Antibody variants against an acyl carrier protein

Our target is an acyl carrier protein from Eubacteriales: MTFEELKSLIAENLSVDEEKITPEAKLIDDLEADSLSIVELHMAIEDEAGVSIPDEEIEKLVTVQDVMDAITRHQA

Our starting binder is an antibody Fv: VH: QVQLVQSGAEVKKPGASVKVSCKASGYTSSFGTINWVRQAPGQGLEWMGWIRRSNGDTNYAQKVQGRVTMTADTSTSTAYMDLRSLRSDDTAVYYCARRPSFSRSGAKSVWGQGTTVTVSS VL: DIVMTQTPLSLSVTPGQPASISCKSSQSVVKRYGITLLYWYLQKPGQPPQLLIYKASERLSGVPDRFSGSGSGTDFTLKISRVEAEDVGIYYCMQSAQSSLTFGQGTKVEIK

Numbering is sequential along each chain. Every structure and binding change here is a computer prediction, not an experimental observation.

The site is largely helical and acidic. The starting heavy chain meets the target's Glu12, Glu40, Asp47 and Glu48, along with exposed backbone. The light chain covers a hydrophobic strip of target Leu36, Val39 and Met43 and reaches Asp55. Each mutant is built on, and compared with, the best so far, which we call the working design.

We begin with threonine in place of heavy-chain Ser101, which grazes target Glu40. Predicted binding is greatly improved, and we keep the swap. Threonine also just brushes Glu40, and some contacts elsewhere disappear, so the contacts do not explain the gain. Its branched side chain may steady the loop.

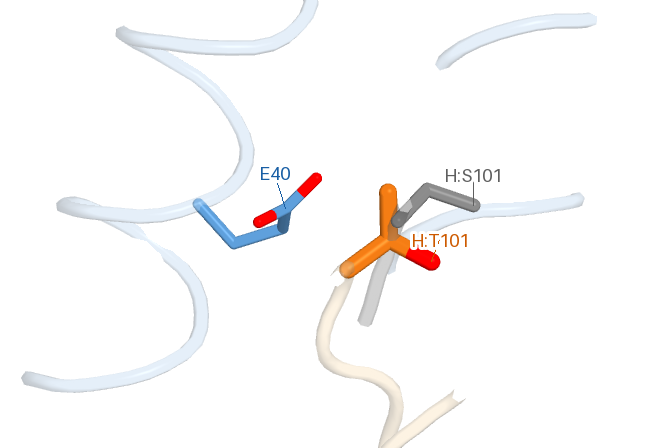
Threonine (orange) in place of heavy-chain Ser101 (gray), with target Glu40 (blue). Here and below, any dashes link polar atoms that lie close in one sampled model; the text counts only contacts that most of the models share.

Next come asparagine in place of heavy-chain Phe31, tyrosine in place of heavy-chain Thr101, and valine in place of light-chain Leu37. On the target, the phenylalanine rests against Glu5 and Glu48, the threonine grazes Glu40, and the leucine meets Met43. The mutant scores far below the working design. The antibody shifts: asparagine makes only glancing contacts, tyrosine reaches Ala44 and Glu48, and valine stays on Met43. No single swap can be blamed.

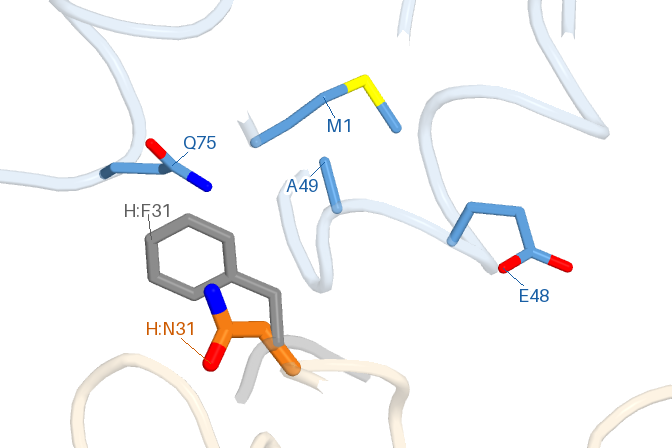
Asparagine in place of heavy-chain Phe31, old binder overlaid on the new pose, with target Glu48 and Ala49.

Now consider tryptophan in place of light-chain Leu37, against target Met43. This underperforms in silico. Tryptophan still meets Met43, but heavy-chain Phe102 no longer does, suggesting that the larger ring crowds its neighbor.

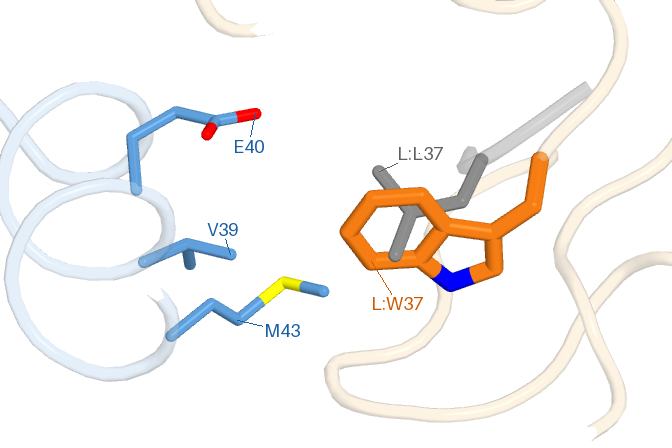
Tryptophan in place of light-chain Leu37, with target Val39, Glu40 and Met43.

Heavy-chain Arg104 hydrogen-bonds to the target backbone at Leu14, Leu31 and Glu32. With leucine in its place, predicted binding is reduced. Leucine settles against target Asp34 and Leu36. Its side chain cannot donate hydrogen bonds to backbone carbonyls, which probably explains the loss.

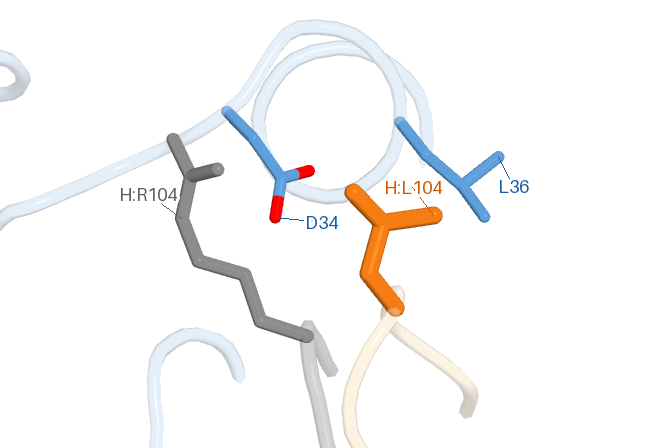
Leucine in place of heavy-chain Arg104, binders overlaid, with target Asp34 and Leu36.

Another mutant has asparagine in place of Asp57, tyrosine in place of Phe102 and histidine in place of Ser103, all heavy-chain. The phenylalanine lies against target Leu36, Glu40 and Met43, while the others only skim the surface. The combination is predicted to be very damaging. In a shifted pose, asparagine bonds to target Glu48, tyrosine meets Asp34 and Leu36, and histidine meets Glu32. Heavy-chain Arg99 loses its salt bridge to target Asp47, so the new contacts may come at the expense of better ones.

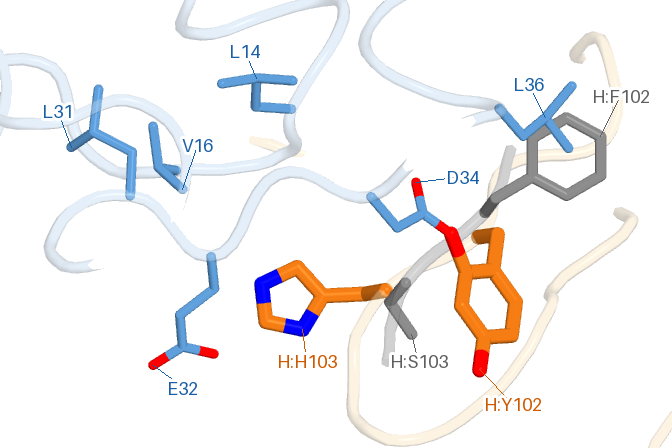
Tyrosine and histidine in place of heavy-chain Phe102 and Ser103, binders overlaid, with target Glu32, Asp34 and Leu36.

What about lysine in place of heavy-chain Thr101, which grazes target Glu40? It scores below the working design, despite new salt bridges to target Glu12 and Glu48. This position seems to prefer threonine's compact, branched shape to a complementary charge.

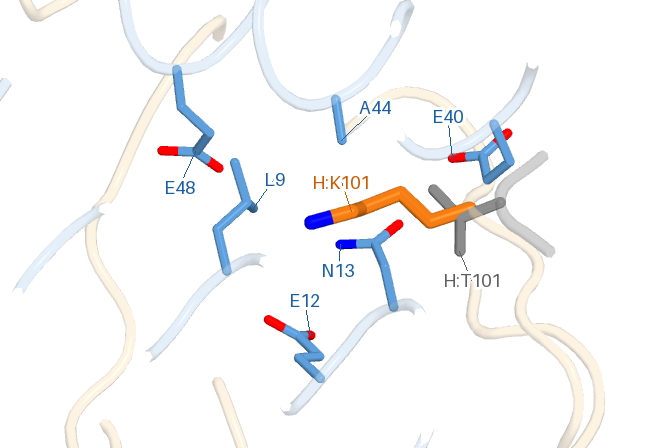
Lysine in place of heavy-chain Thr101, with target Glu12, Glu40 and Glu48.

We turn to serine in place of heavy-chain Asn55, which lightly touches target Gly50. Predicted binding is essentially unchanged. Serine sits more snugly against Gly50, but either small polar residue apparently serves, and asparagine stays.

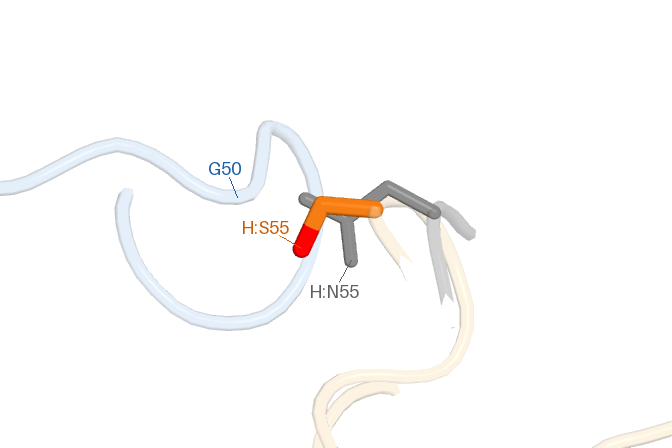
Serine in place of heavy-chain Asn55, with target Gly50.

Next door, heavy-chain Ser54 hydrogen-bonds to the backbone of target Glu48. Threonine in its place is predicted to be tolerated, without gain, so we retain serine. Threonine trades the bond for packing against Glu48, and new light-chain contacts may help compensate.

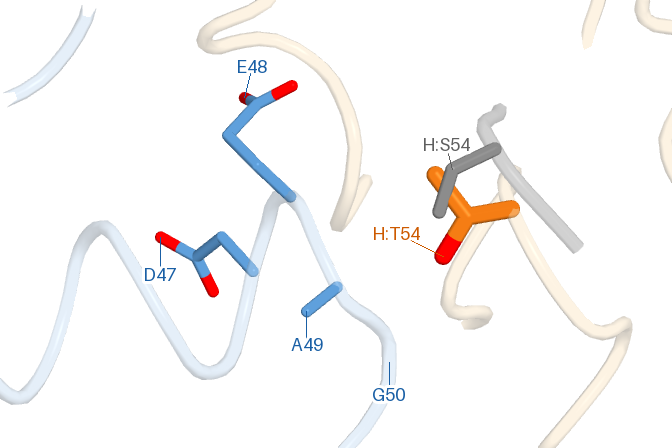
Threonine in place of heavy-chain Ser54, with target Asp47 through Gly50.

Now take arginine in place of heavy-chain Gly32, whose backbone hydrogen-bonds to target Glu48. This mutant outperforms the working design in silico and replaces it. Arginine lies along target Leu9 and Glu48 and forms a salt bridge with Glu12. The benefit could come from filling empty space, from charge, or both.

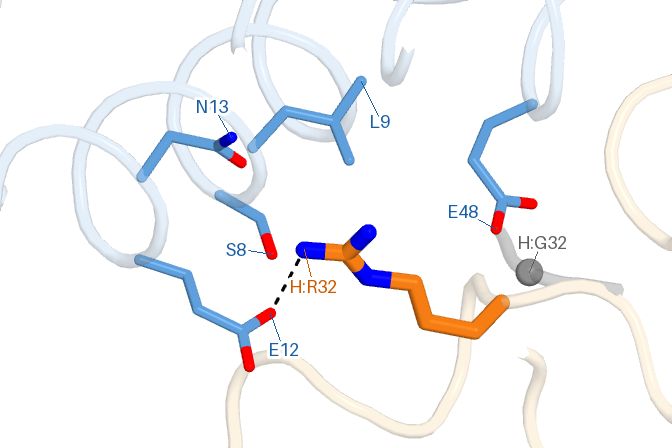
Arginine in place of heavy-chain Gly32, binders overlaid, with target Leu9, Glu12 and Glu48.

Then comes aspartate in place of heavy-chain Ser54, the partner of target Glu48's backbone. Predicted binding is sharply reduced. Aspartate hardly reaches Glu48, and its negative charge is probably unwelcome beside this acidic surface.

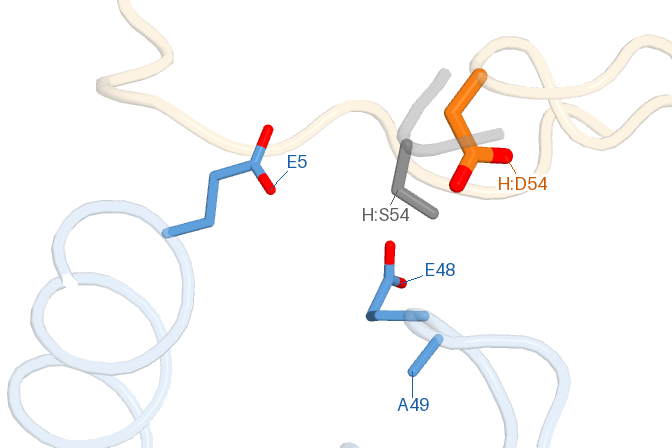
Aspartate in place of heavy-chain Ser54, with target Glu5, Glu48 and Ala49.

Light-chain Tyr33 leans on target Val39 and Asp55. With phenylalanine in its place, the mutant scores level with the working design and is not kept. The ring holds Val39 but leaves Asp55, suggesting that the hydroxyl adds little here.

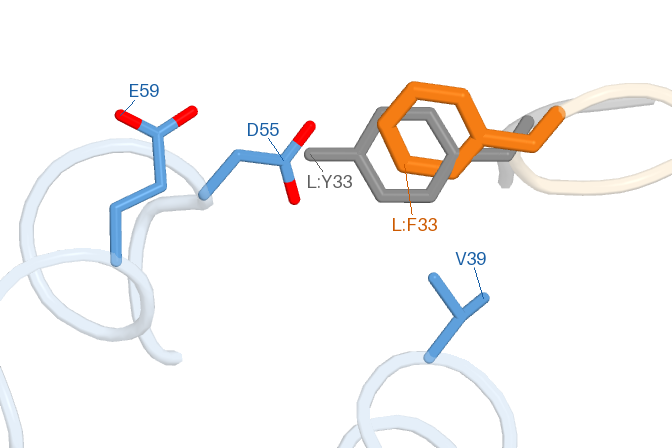
Phenylalanine in place of light-chain Tyr33, with target Val39 and Asp55.

Asparagine in place of heavy-chain Ser105, which brushes target Ser15, leaves predicted binding about unchanged. Asparagine finds no lasting partner, so the position looks peripheral. Serine stays.

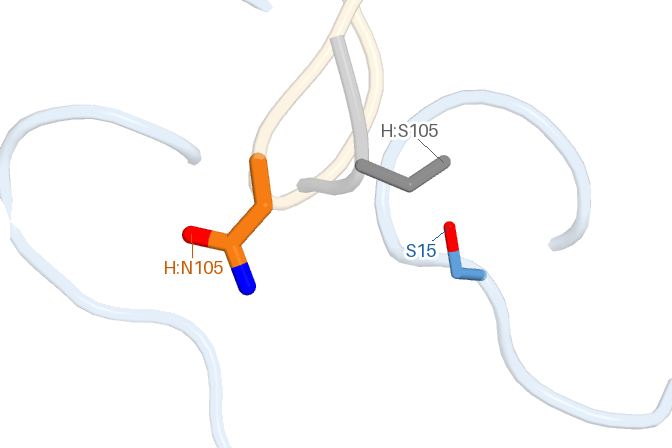
Asparagine in place of heavy-chain Ser105, with target Ser15.

The next heavy-chain mutant combines glutamate in place of Tyr27, asparagine in place of Phe102 and histidine in place of Arg104. On the target, the tyrosine bonds to Glu18, the phenylalanine covers Glu40 and Met43, and the arginine holds the backbone at Leu14, Leu31 and Glu32. It underperforms badly in silico. Glutamate has no steady contact, and the other two only skim the target. Losing ring packing and backbone bonds together is the likely cause.

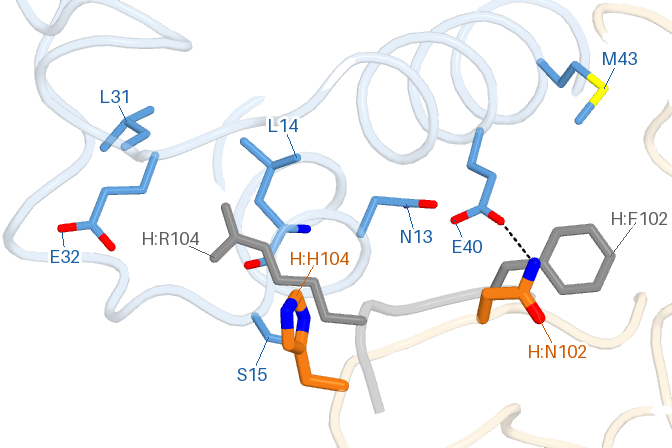
Asparagine and histidine in place of heavy-chain Phe102 and Arg104, with target Leu14, Glu40 and Met43.

Light-chain Lys55 forms a salt bridge with target Glu40. Glutamine in its place is predicted to be damaging. It merely grazes target Leu36, and although heavy-chain Arg99 picks up Glu40, that apparently does not repay the lost charge pair.

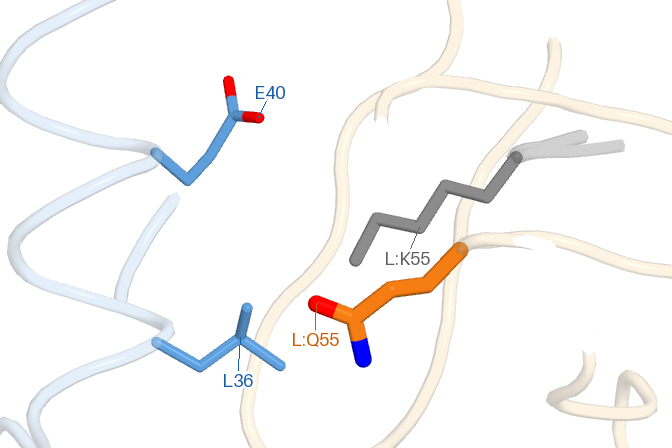
Glutamine in place of light-chain Lys55, with target Leu36 and Glu40.

Consider valine in place of heavy-chain Phe102, which covers target Glu40 and Met43. The mutant scores below the working design. Valine keeps a backbone hydrogen bond to target Asn13 but loses the packing, probably because it is too short.

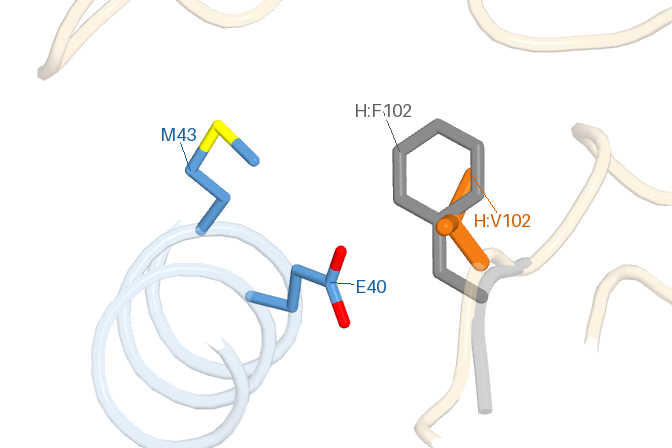
Valine in place of heavy-chain Phe102, with target Glu40 and Met43.

We return to heavy-chain Ser54, bonded to target Glu48's backbone, with arginine in its place. Predicted binding is greatly reduced. Arginine keeps that bond and reaches target Glu5, but heavy-chain contacts with target Gly50, Glu12 and Asn13 are lost elsewhere. Its bulk may disturb how the loops sit.

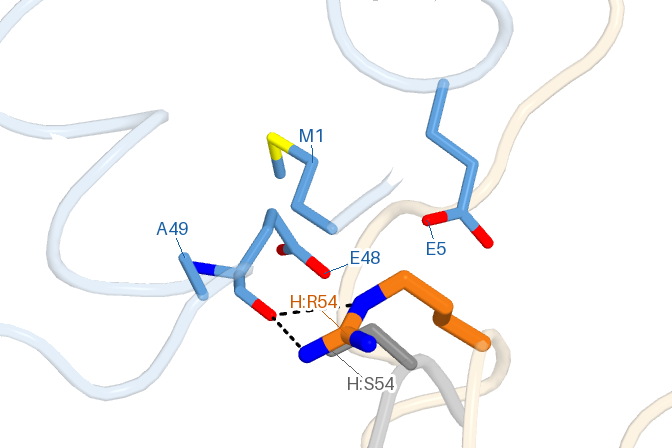
Arginine in place of heavy-chain Ser54, with target Glu5 and Glu48.

Heavy-chain Tyr27 hydrogen-bonds to target Glu18. Phenylalanine in its place is predicted to be neutral, and tyrosine stays. The new ring has no stable target contact, so that bond seems dispensable.

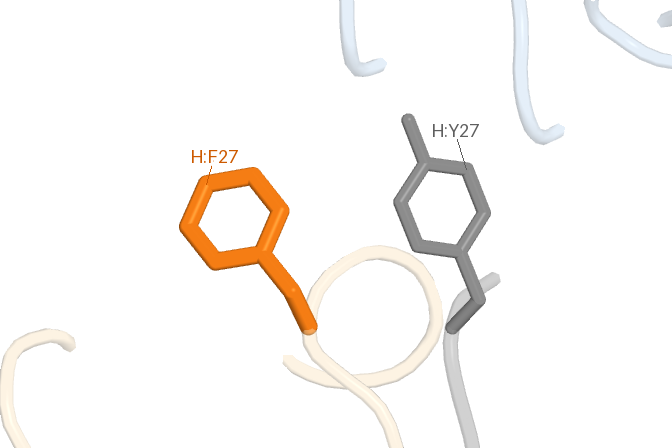
Phenylalanine in place of heavy-chain Tyr27, binders overlaid, with no target residue close enough to draw.

Now take leucine in place of Arg32, lysine in place of Arg99 and threonine in place of Ser103, all heavy-chain. Arg32 touches target Leu9 and Glu48 and pairs with Glu12, Arg99 pairs with target Asp47, and Ser103 rests on target Asn13. The combination is predicted to be advantageous, and we keep all three swaps. Leucine lies against target Glu5 and Glu48, lysine preserves the Asp47 salt bridge, and threonine makes only light contacts. We cannot assign the credit, but heavy-chain position 32 apparently need not be charged.

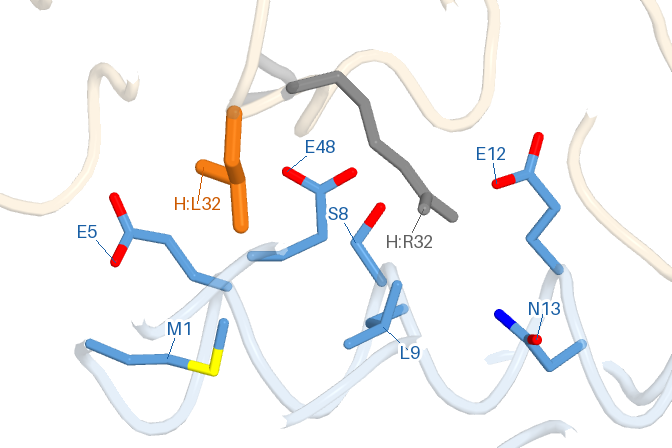
Leucine in place of heavy-chain Arg32, with target Glu5, Glu12 and Glu48.

That mutant is the best overall, with predicted binding far above the start. It carries the heavy-chain swaps to Leu32, Lys99, Thr101 and Thr103, and it reads: VH: QVQLVQSGAEVKKPGASVKVSCKASGYTSSFLTINWVRQAPGQGLEWMGWIRRSNGDTNYAQKVQGRVTMTADTSTSTAYMDLRSLRSDDTAVYYCARKPTFTRSGAKSVWGQGTTVTVSS VL: DIVMTQTPLSLSVTPGQPASISCKSSQSVVKRYGITLLYWYLQKPGQPPQLLIYKASERLSGVPDRFSGSGSGTDFTLKISRVEAEDVGIYYCMQSAQSSLTFGQGTKVEIK

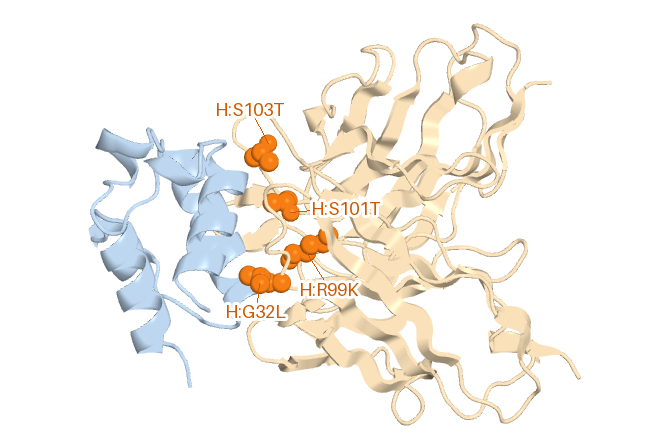
The final complex, target pale blue and binder pale orange, with side chains that differ from the start as orange spheres.

So what does this target want? The predictions favor well-placed positive charges. Heavy-chain Arg104 holds the target backbone, light-chain Lys55 pairs with target Glu40, and lysine or arginine at heavy-chain 99 pairs with target Asp47. The final model also joins heavy-chain Arg98 to target Glu12, and light-chain Arg32 to target Glu46 and Asp55, though neither position is varied here.

For packing, they favor heavy-chain Phe102 over target Glu40 and Met43, an aromatic ring at light-chain 33 against target Val39, a substantial side chain at heavy-chain 32, and compact threonine at heavy-chain 101. Heavy-chain 54 does best small and neutral.

They argue against shrinking heavy-chain Phe102, removing the hydrogen-bond donors of heavy-chain Arg104, neutralizing light-chain Lys55, or putting tryptophan at light-chain 37 or aspartate at heavy-chain 54. And acidic as this target is, positive charge is not favored everywhere: arginine at heavy-chain 54 and lysine at heavy-chain 101 both reduce predicted binding.